The target is the hydrogenase maturation factor HypA from Fastidiosibacteraceae.

Target sequence: MHEFSLCQSVITIVLDKAKSMGYEAQAVRQIELGVGQLAGVDIESMRFWFPVAAKDTPLVQSILNIAIKPAWAHCLTCTHDYQLSRFYDACPKCQSHDKEILTGQDMLVEKIEFVTSE

Starting nanobody, numbered sequentially along the chain: QVQLVESGGGVVQPGRSLRLSCAASGSIFGIIEMGWYRQAPGKQRELVASITISSGSTNYADSVKGRFTISRDNSKNTMYLQMNSLKPEDTAVYYCYAKKGYRLLTGLTIIVKYWGQGTQVTVSS

A model of the two together, with the target as the first chain:
Amino acid sequence: MHEFSLCQSVITIVLDKAKSMGYEAQAVRQIELGVGQLAGVDIESMRFWFPVAAKDTPLVQSILNIAIKPAWAHCLTCTHDYQLSRFYDACPKCQSHDKEILTGQDMLVEKIEFVTSE
Amino acid sequence: QVQLVESGGGVVQPGRSLRLSCAASGSIFGIIEMGWYRQAPGKQRELVASITISSGSTNYADSVKGRFTISRDNSKNTMYLQMNSLKPEDTAVYYCYAKKGYRLLTGLTIIVKYWGQGTQVTVSS
Repeated sequence: MHEFSLCQSVITIVLDKAKSMGYEAQAVRQIELGVGQLAGVDIESMRFWFPVAAKDTPLVQSILNIAIKPAWAHCLTCTHDYQLSRFYDACPKCQSHDKEILTGQDMLVEKIEFVTSE
Repeated sequence: QVQLVESGGGVVQPGRSLRLSCAASGSIFGIIEMGWYRQAPGKQRELVASITISSGSTNYADSVKGRFTISRDNSKNTMYLQMNSLKPEDTAVYYCYAKKGYRLLTGLTIIVKYWGQGTQVTVSS
């Protein structure tokens, strides 16, 4: 499962970051994950698979919160910045498809919340 | 794991200069962007300057354009912020940050931010 493997990757990264911050892995209560509109990620599938992926890990009781992050592009023809929901959306000002994606293709670990909030 | 150590903050008179440094250490492979935020008392943290590691492209807040210059020494994994013509409005805690990207086999990148502890810059008579 694509999203199952993504959940495993998120878990590994969060555990590594928690350790570097000096927290016990079991102290991770909540993960705030920003998912770009154009990241190619099925959010509901991630929500489904996260507890399965976390089951035999220190994050078994952790909560994954996901927020969708809008994607933005810079038109290379007229220099207009615009929001898009699909890669093939055209610039609303000049109708060009020649663009640079500025944001919305990645996932970001926004925040890790720990039970001993210090 | 990424550790960021700022230095170079202090108290200076208006019109003077300061140079901030941010040394990155630890698991620094995969850092894709570094930069500076600042936070004045009672205000929200705001982006000051950033630099993209692969291209060297820079970005500046309008309030600092022409006065501040961000640069990087690849051999020392150190980023600098040269702050000229300092104004009282530049008074803030300055935070170094780094974005580290974890590129998956699928091509998707998971980004994690790392922050320094901050260094105080005070511009007053």

All structures here, and all verdicts on binding, are computed rather than measured.

## Round 1: position 111

Problem: Should we expect Ile111→Lys, in the binder's CDR3 loop, to leave binding intact or change it?

Solution: Leave it about intact, by prediction. Both residues rest against target Asp106 and Leu108 and form backbone hydrogen bonds with target Met107 and Val109. Lysine adds a salt bridge to Asp106, perhaps offset by the cost of shedding water from the charges. The starting design remains the running best.

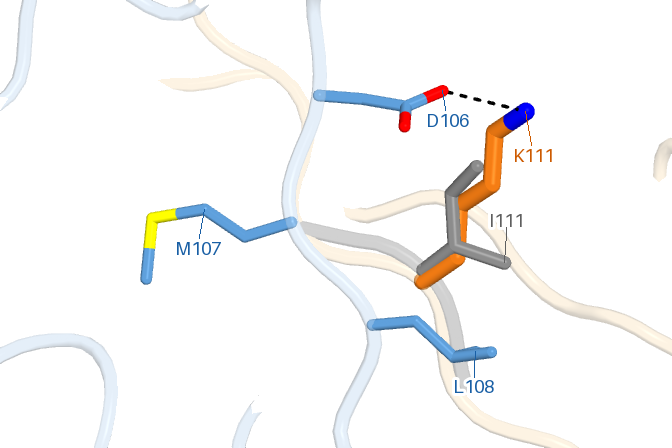
Ile111→Lys beside Asp106, Met107 and Leu108, with the old side chain gray, the new one orange and target residues blue. Throughout, dashed lines are the polar contacts of just the one model drawn; the text follows the consensus of the predictions, so the two can differ.

## Round 2: positions 102 and 109

Problem: How would you describe the impact of Tyr102→Arg + Thr109→Ala, both in CDR3?

Solution: Strongly negative, most likely. Tyr102 lies against target Ile13, and Thr109 pairs its backbone with target Met107. The variant cannot be placed reliably, so its contacts are unknown. Arginine may suit the nonpolar Ile13 poorly, but either replacement could be responsible. Both are dropped.

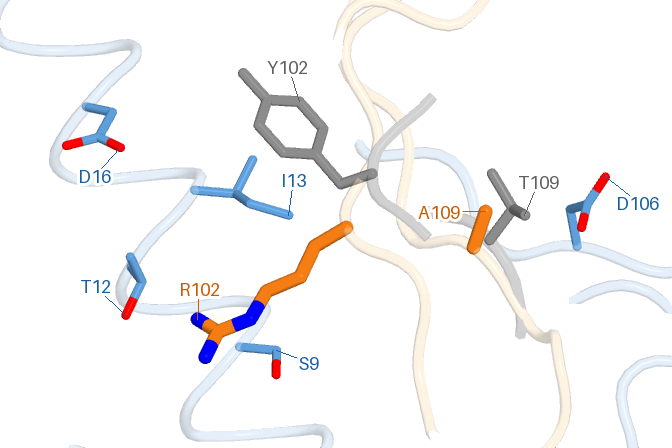
Thr109→Ala + Tyr102→Arg near target Ser9, Ile13, Asp16 and Asp106.

## Round 3: along CDR3

Problem: Characterise the effect of Lys99→His + Leu105→Pro + Ile111→Lys + Tyr114→Trp.

Solution: Favourable: predicted binding improves. His99 meets target Leu108, where lysine had no stable contact. Trp114 keeps tyrosine's contact with target Lys17, and its larger ring also reaches Met21. Lys111 again bridges to target Asp106, while position 105 makes no lasting contact either way. Lys111 alone was neutral, so the gain probably involves the others. All four enter the running best.

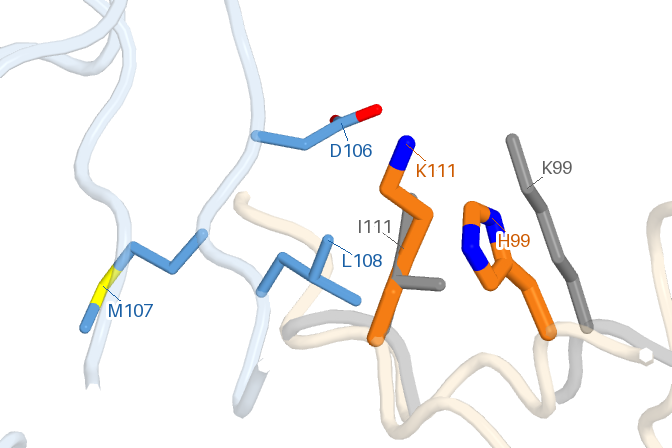
Ile111→Lys + Lys99→His near target Asp106, Met107 and Leu108.

## Round 4: positions 112 and 114

Problem: Classify Val112→Tyr + Trp114→Tyr as affinity-enhancing, affinity-reducing or neutral.

Solution: Strongly affinity-reducing, as modelled. Tyr112 touches target Lys17 and Val109, as valine did. Tyr114 trades packing on target Lys17 and Met21 for a hydrogen bond to Lys17. Binder Gln1 also loses target Ser20, and binder Lys113 loses its backbone bond to Lys17. A bulky ring at 112 may push the loop off the target's helix, though its effect is not isolated. Neither is kept.

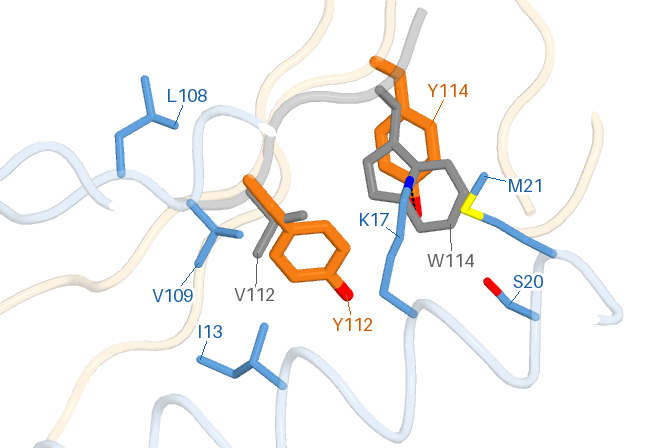
Val112→Tyr + Trp114→Tyr near target Lys17, Ser20, Met21 and Val109.

## Round 5: position 113

Problem: Is complex formation favoured or disfavoured by Lys113→Pro in CDR3?

Solution: Favoured, the prediction says. Both residues touch target Leu108 and accept a backbone hydrogen bond from target Lys17, so the contacts do not explain the gain. Proline restricts the backbone and may hold the loop in its bound shape. It joins the running best.

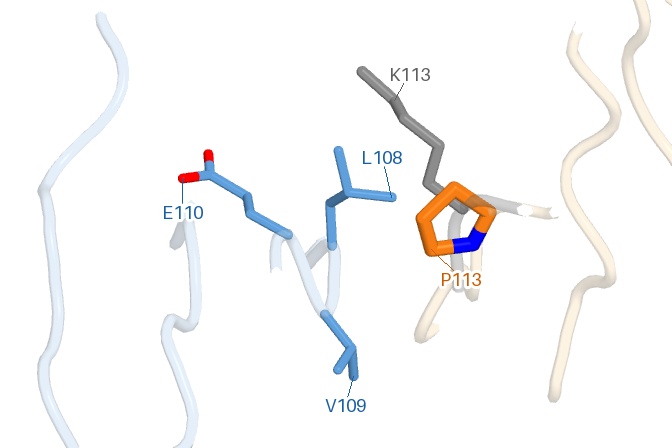
Lys113→Pro beside target Leu108, Val109 and Glu110.

## Round 6: positions 108 and 111

Problem: Would Leu108→Pro + Lys111→Ser be preferred over the running best?

Solution: No, the running best is expected to bind better. Binder Leu108 nestles among target Leu6, Ala39, Asp106 and Met107; proline exchanges Asp106 for Val41. Ser111 keeps the backbone bonds but gives up the salt bridge and the packing on target Asp106 and Leu108. Those losses seem to outweigh a new backbone bond from binder Thr109 to Asp106. Both replacements are dropped.

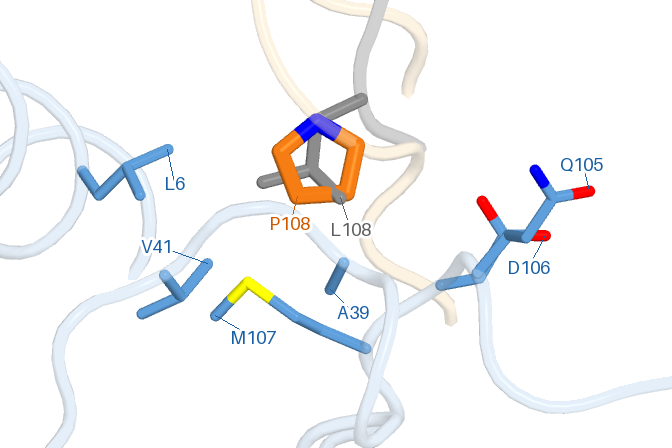
Leu108→Pro among target Leu6, Ala39, Val41, Asp106 and Met107.

## Round 7: two tryptophans

Problem: Should we expect Tyr102→Trp + Lys111→Trp to leave binding intact or change it?

Solution: Change it, much for the worse, by prediction. Trp102 keeps target Ile13 and adds Asp16. Trp111 retains the packing and backbone bonds, with a hydrogen bond replacing the salt bridge to target Asp106. So little is lost that the contacts hardly explain the fall; one or both rings may be too large. Neither is kept.

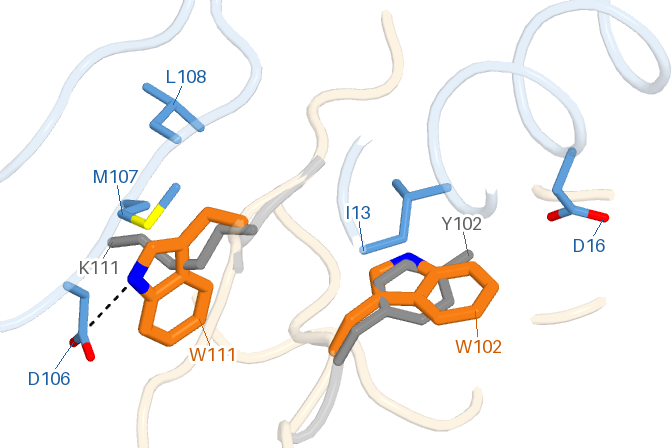
Lys111→Trp + Tyr102→Trp near target Ile13, Asp16, Asp106 and Leu108.

## Round 8: position 57

Problem: How would you describe the impact of Ser57→Gly in CDR2?

Solution: Negligible, most likely. Neither residue holds a contact with the target, so removing the side chain apparently costs little. Ser57 stays.

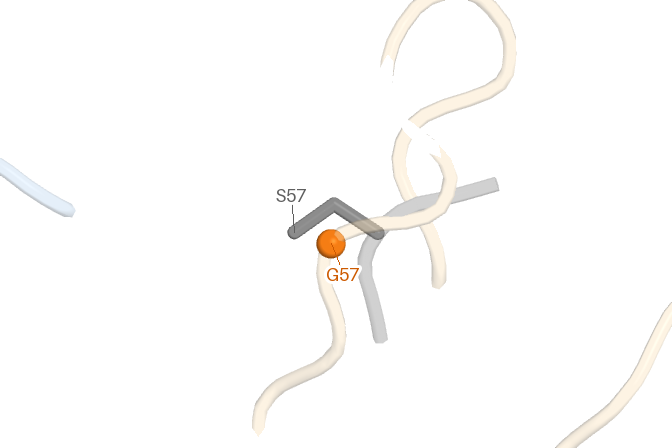
Ser57→Gly, with no target residue close enough to draw.

## Round 9: positions 57 and 102

Problem: Characterise the effect of Ser57→Gly + Tyr102→Phe.

Solution: Neutral: predicted binding is essentially unaltered. Gly57 again makes no contact, and phenylalanine covers target Ile13 as tyrosine does. Since Gly57 alone was neutral, the tyrosine hydroxyl appears dispensable. The running best stands.

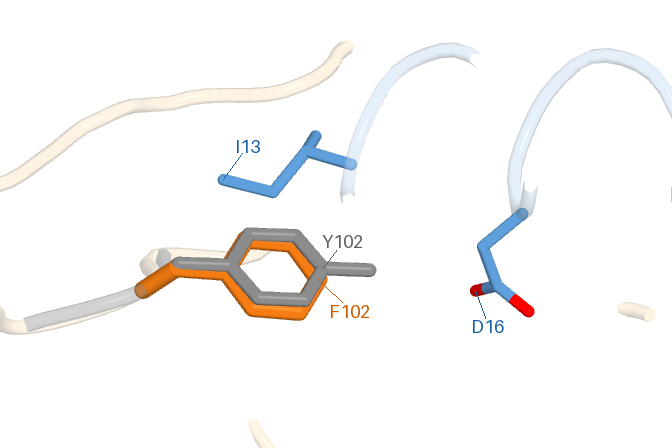
Tyr102→Phe beside target Ile13 and Asp16.

## Round 10: the middle of CDR3

Problem: Classify Leu104→Ala + Thr109→His + Ile110→Tyr + Val112→Ile as affinity-enhancing, affinity-reducing or neutral.

Solution: Predicted to be strongly affinity-reducing. In the running best, Leu104 touches target Ser9, Thr109 bonds to Met107, Ile110 lies against Ile13 and Met107, and Val112 meets Lys17 and Val109. No trustworthy complex emerges for the variant. Larger side chains may crowd the space between the target's helix and strand, but no single cause is identifiable. All four are dropped.

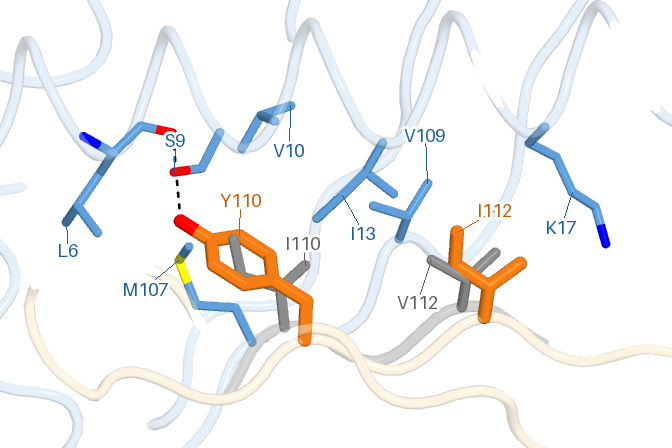
Ile110→Tyr + Val112→Ile near target Ile13, Lys17, Met107 and Val109.

## Round 11: positions 54 and 59

Problem: Is complex formation favoured or disfavoured by Ser54→Gly + Asn59→Ile, both in CDR2?

Solution: Favoured, as modelled. Neither original residue holds the target, nor does Gly54, but Ile59 settles against target Leu102, a natural nonpolar pairing. Binder Ser57 gains a hydrogen bond to target Glu100, and framework Lys65 a salt bridge to target Asp81. The pair seems to establish a second contact patch, and both enter the running best.

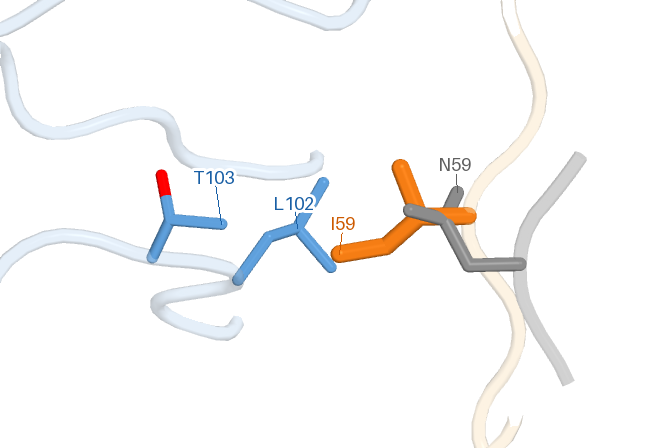
Asn59→Ile beside target Leu102 and Thr103.

## Round 12: positions 109 and 111

Problem: Would Thr109→Arg + Lys111→Ile be preferred over the running best?

Solution: No, the running best is expected to bind far better. Arg109 touches target Asp106 and takes over the salt bridge that Ile111 cannot make; the backbone bonds survive. However, binder Ser57, Lys65 and His99 lose target Glu100, Asp81 and Leu108 respectively. Isoleucine and lysine tied in round 1, so arginine may be shifting the binder, though the background now differs. Neither is kept.

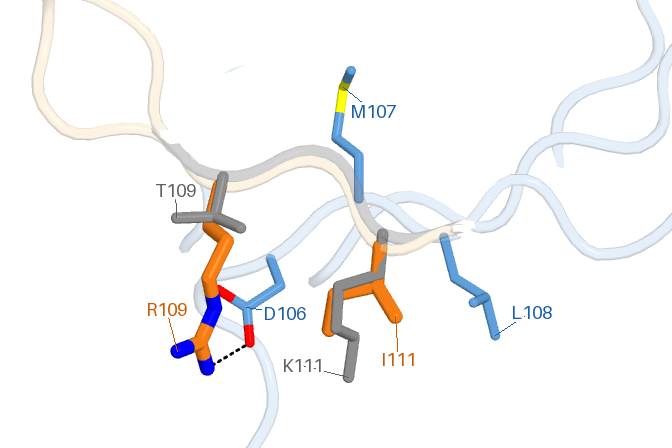
Lys111→Ile + Thr109→Arg near target Asp106, Met107 and Leu108.

## Round 13: position 99

Problem: Should we expect His99→Lys to leave binding intact or change it?

Solution: Change it, for the worse, by prediction. Both residues touch target Leu108, so the contacts leave the difference unexplained. A compact, mostly uncharged ring may suit leucine better than a flexible, charged chain. His99 stays.

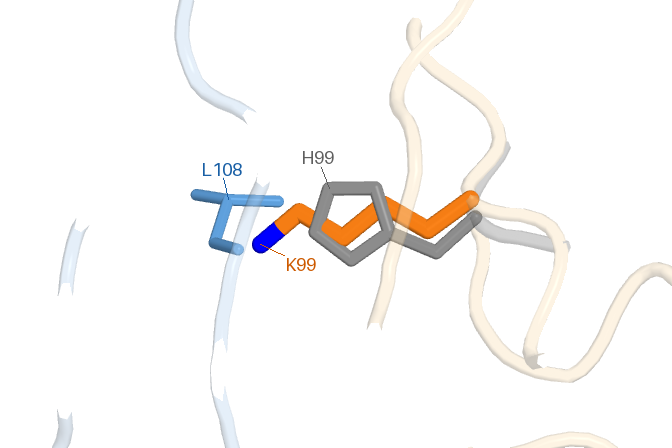
His99→Lys beside target Leu108.

## Round 14: CDR2 and CDR3

Problem: How would you describe the impact of Thr52→Ile + His99→Lys + Lys111→Ile + Trp114→Tyr?

Solution: Strongly negative, most likely. Position 52 makes no stable contact either way. Lys99 lets go of target Leu108, and Ile111 forfeits the bridge to Asp106. Trp114 now touches target Lys17 and Ser20, whereas tyrosine reaches only Lys17. The bonds to target Glu100 and Asp81 also vanish. Lys99 probably contributes, given round 13, but the other shares are unknown. All four are dropped.

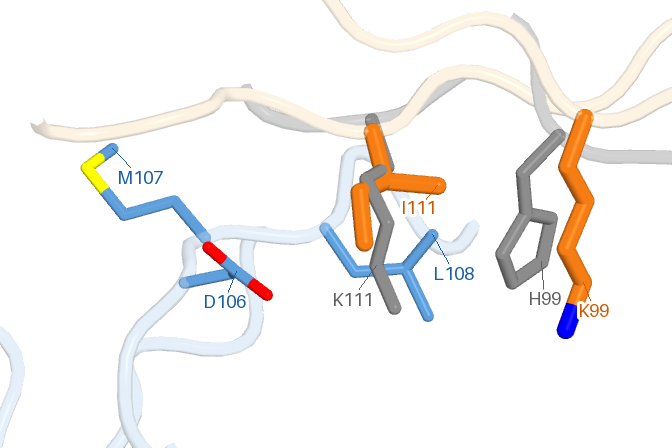
Lys111→Ile + His99→Lys near target Asp106, Met107 and Leu108.

## Round 15: positions 102 and 113

Problem: Characterise the effect of Tyr102→Pro + Pro113→Arg.

Solution: Very unfavourable: predicted binding suffers greatly. Pro102 only grazes target Ile13, which tyrosine covered. Arg113 keeps proline's contacts and adds a salt bridge to target Glu110, while binder Ile110 gains target Ser9. These additions apparently cannot repay the lost ring at 102, the lost rigidity at 113, or both. The running best stands.

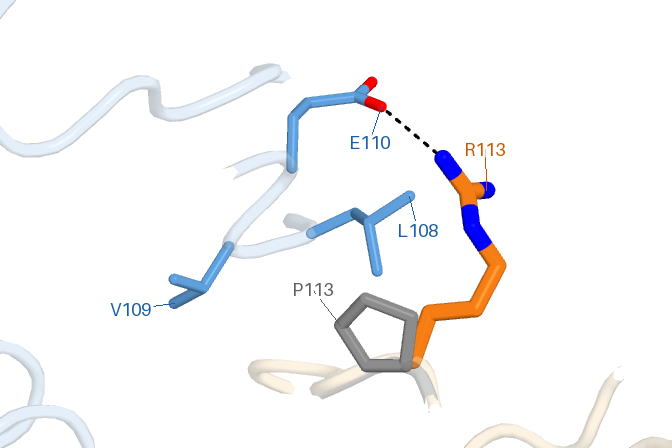
Pro113→Arg beside target Leu108, Val109 and Glu110.

## Round 16: positions 108 to 113

Problem: Classify Leu108→Asn + Thr109→His + Val112→Leu + Pro113→Phe as affinity-enhancing, affinity-reducing or neutral.

Solution: Predicted to be strongly affinity-reducing. The original residues line the target from Leu6 and Ala39, along the Met107 to Val109 strand, to Lys17. The variant's placement is too uncertain to read contacts from. Polar asparagine in a largely nonpolar site is one plausible cause among several. None is kept.

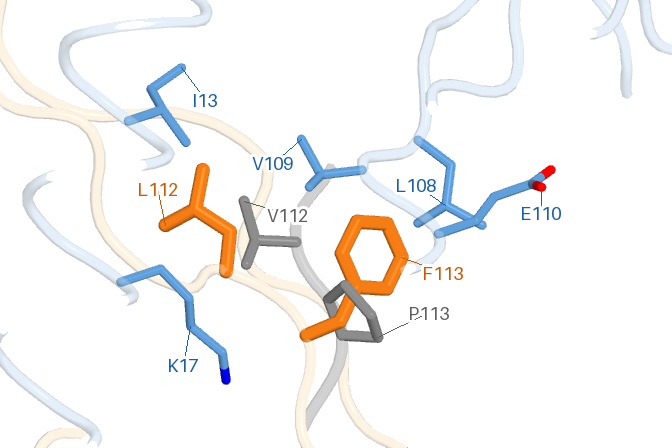
Pro113→Phe + Val112→Leu, laid onto the earlier design's pose, near target Lys17, Leu108, Val109 and Glu110.

## What the predictions favour

The overall best is the round 11 design, carrying Ser54→Gly + Asn59→Ile + Lys99→His + Leu105→Pro + Ile111→Lys + Lys113→Pro + Tyr114→Trp. Its interface is modelled with confidence, and it is predicted to bind far better than the start.

Final sequence: QVQLVESGGGVVQPGRSLRLSCAASGSIFGIIEMGWYRQAPGKQRELVASITIGSGSTIYADSVKGRFTISRDNSKNTMYLQMNSLKPEDTAVYYCYAHKGYRLPTGLTIKVPWWGQGTQVTVSS

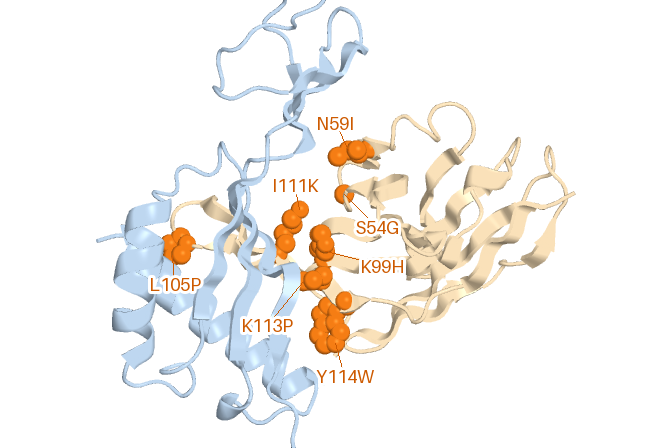
The final complex, with the target pale blue, the binder pale orange and side chains that differ from the start as orange spheres.

The predictions favour a CDR3 that pairs its backbone with target Met107 and Val109 through binder positions 109 and 111. Around that pairing, aliphatic binder residues Leu108, Ile110 and Val112 cover target Leu6, Ile13, Met107 and Val109. Binder position 102 suits tyrosine or phenylalanine against target Ile13.

Single replacements support histidine over lysine at binder position 99 and proline over lysine at 113, both beside target Leu108. Binder residues Lys111, Trp114 and Ile59, facing target Asp106, Lys17 and Leu102 respectively, have support only in combinations.

The predictions argue against extra bulk at binder positions 109 to 112, replacing binder Leu108 or Thr109, and losing the aromatic ring at 102, although each was tried only alongside other replacements. Avoid, too, trading existing packing or loop shape for a salt bridge: here an added bridge never improved predicted binding on its own.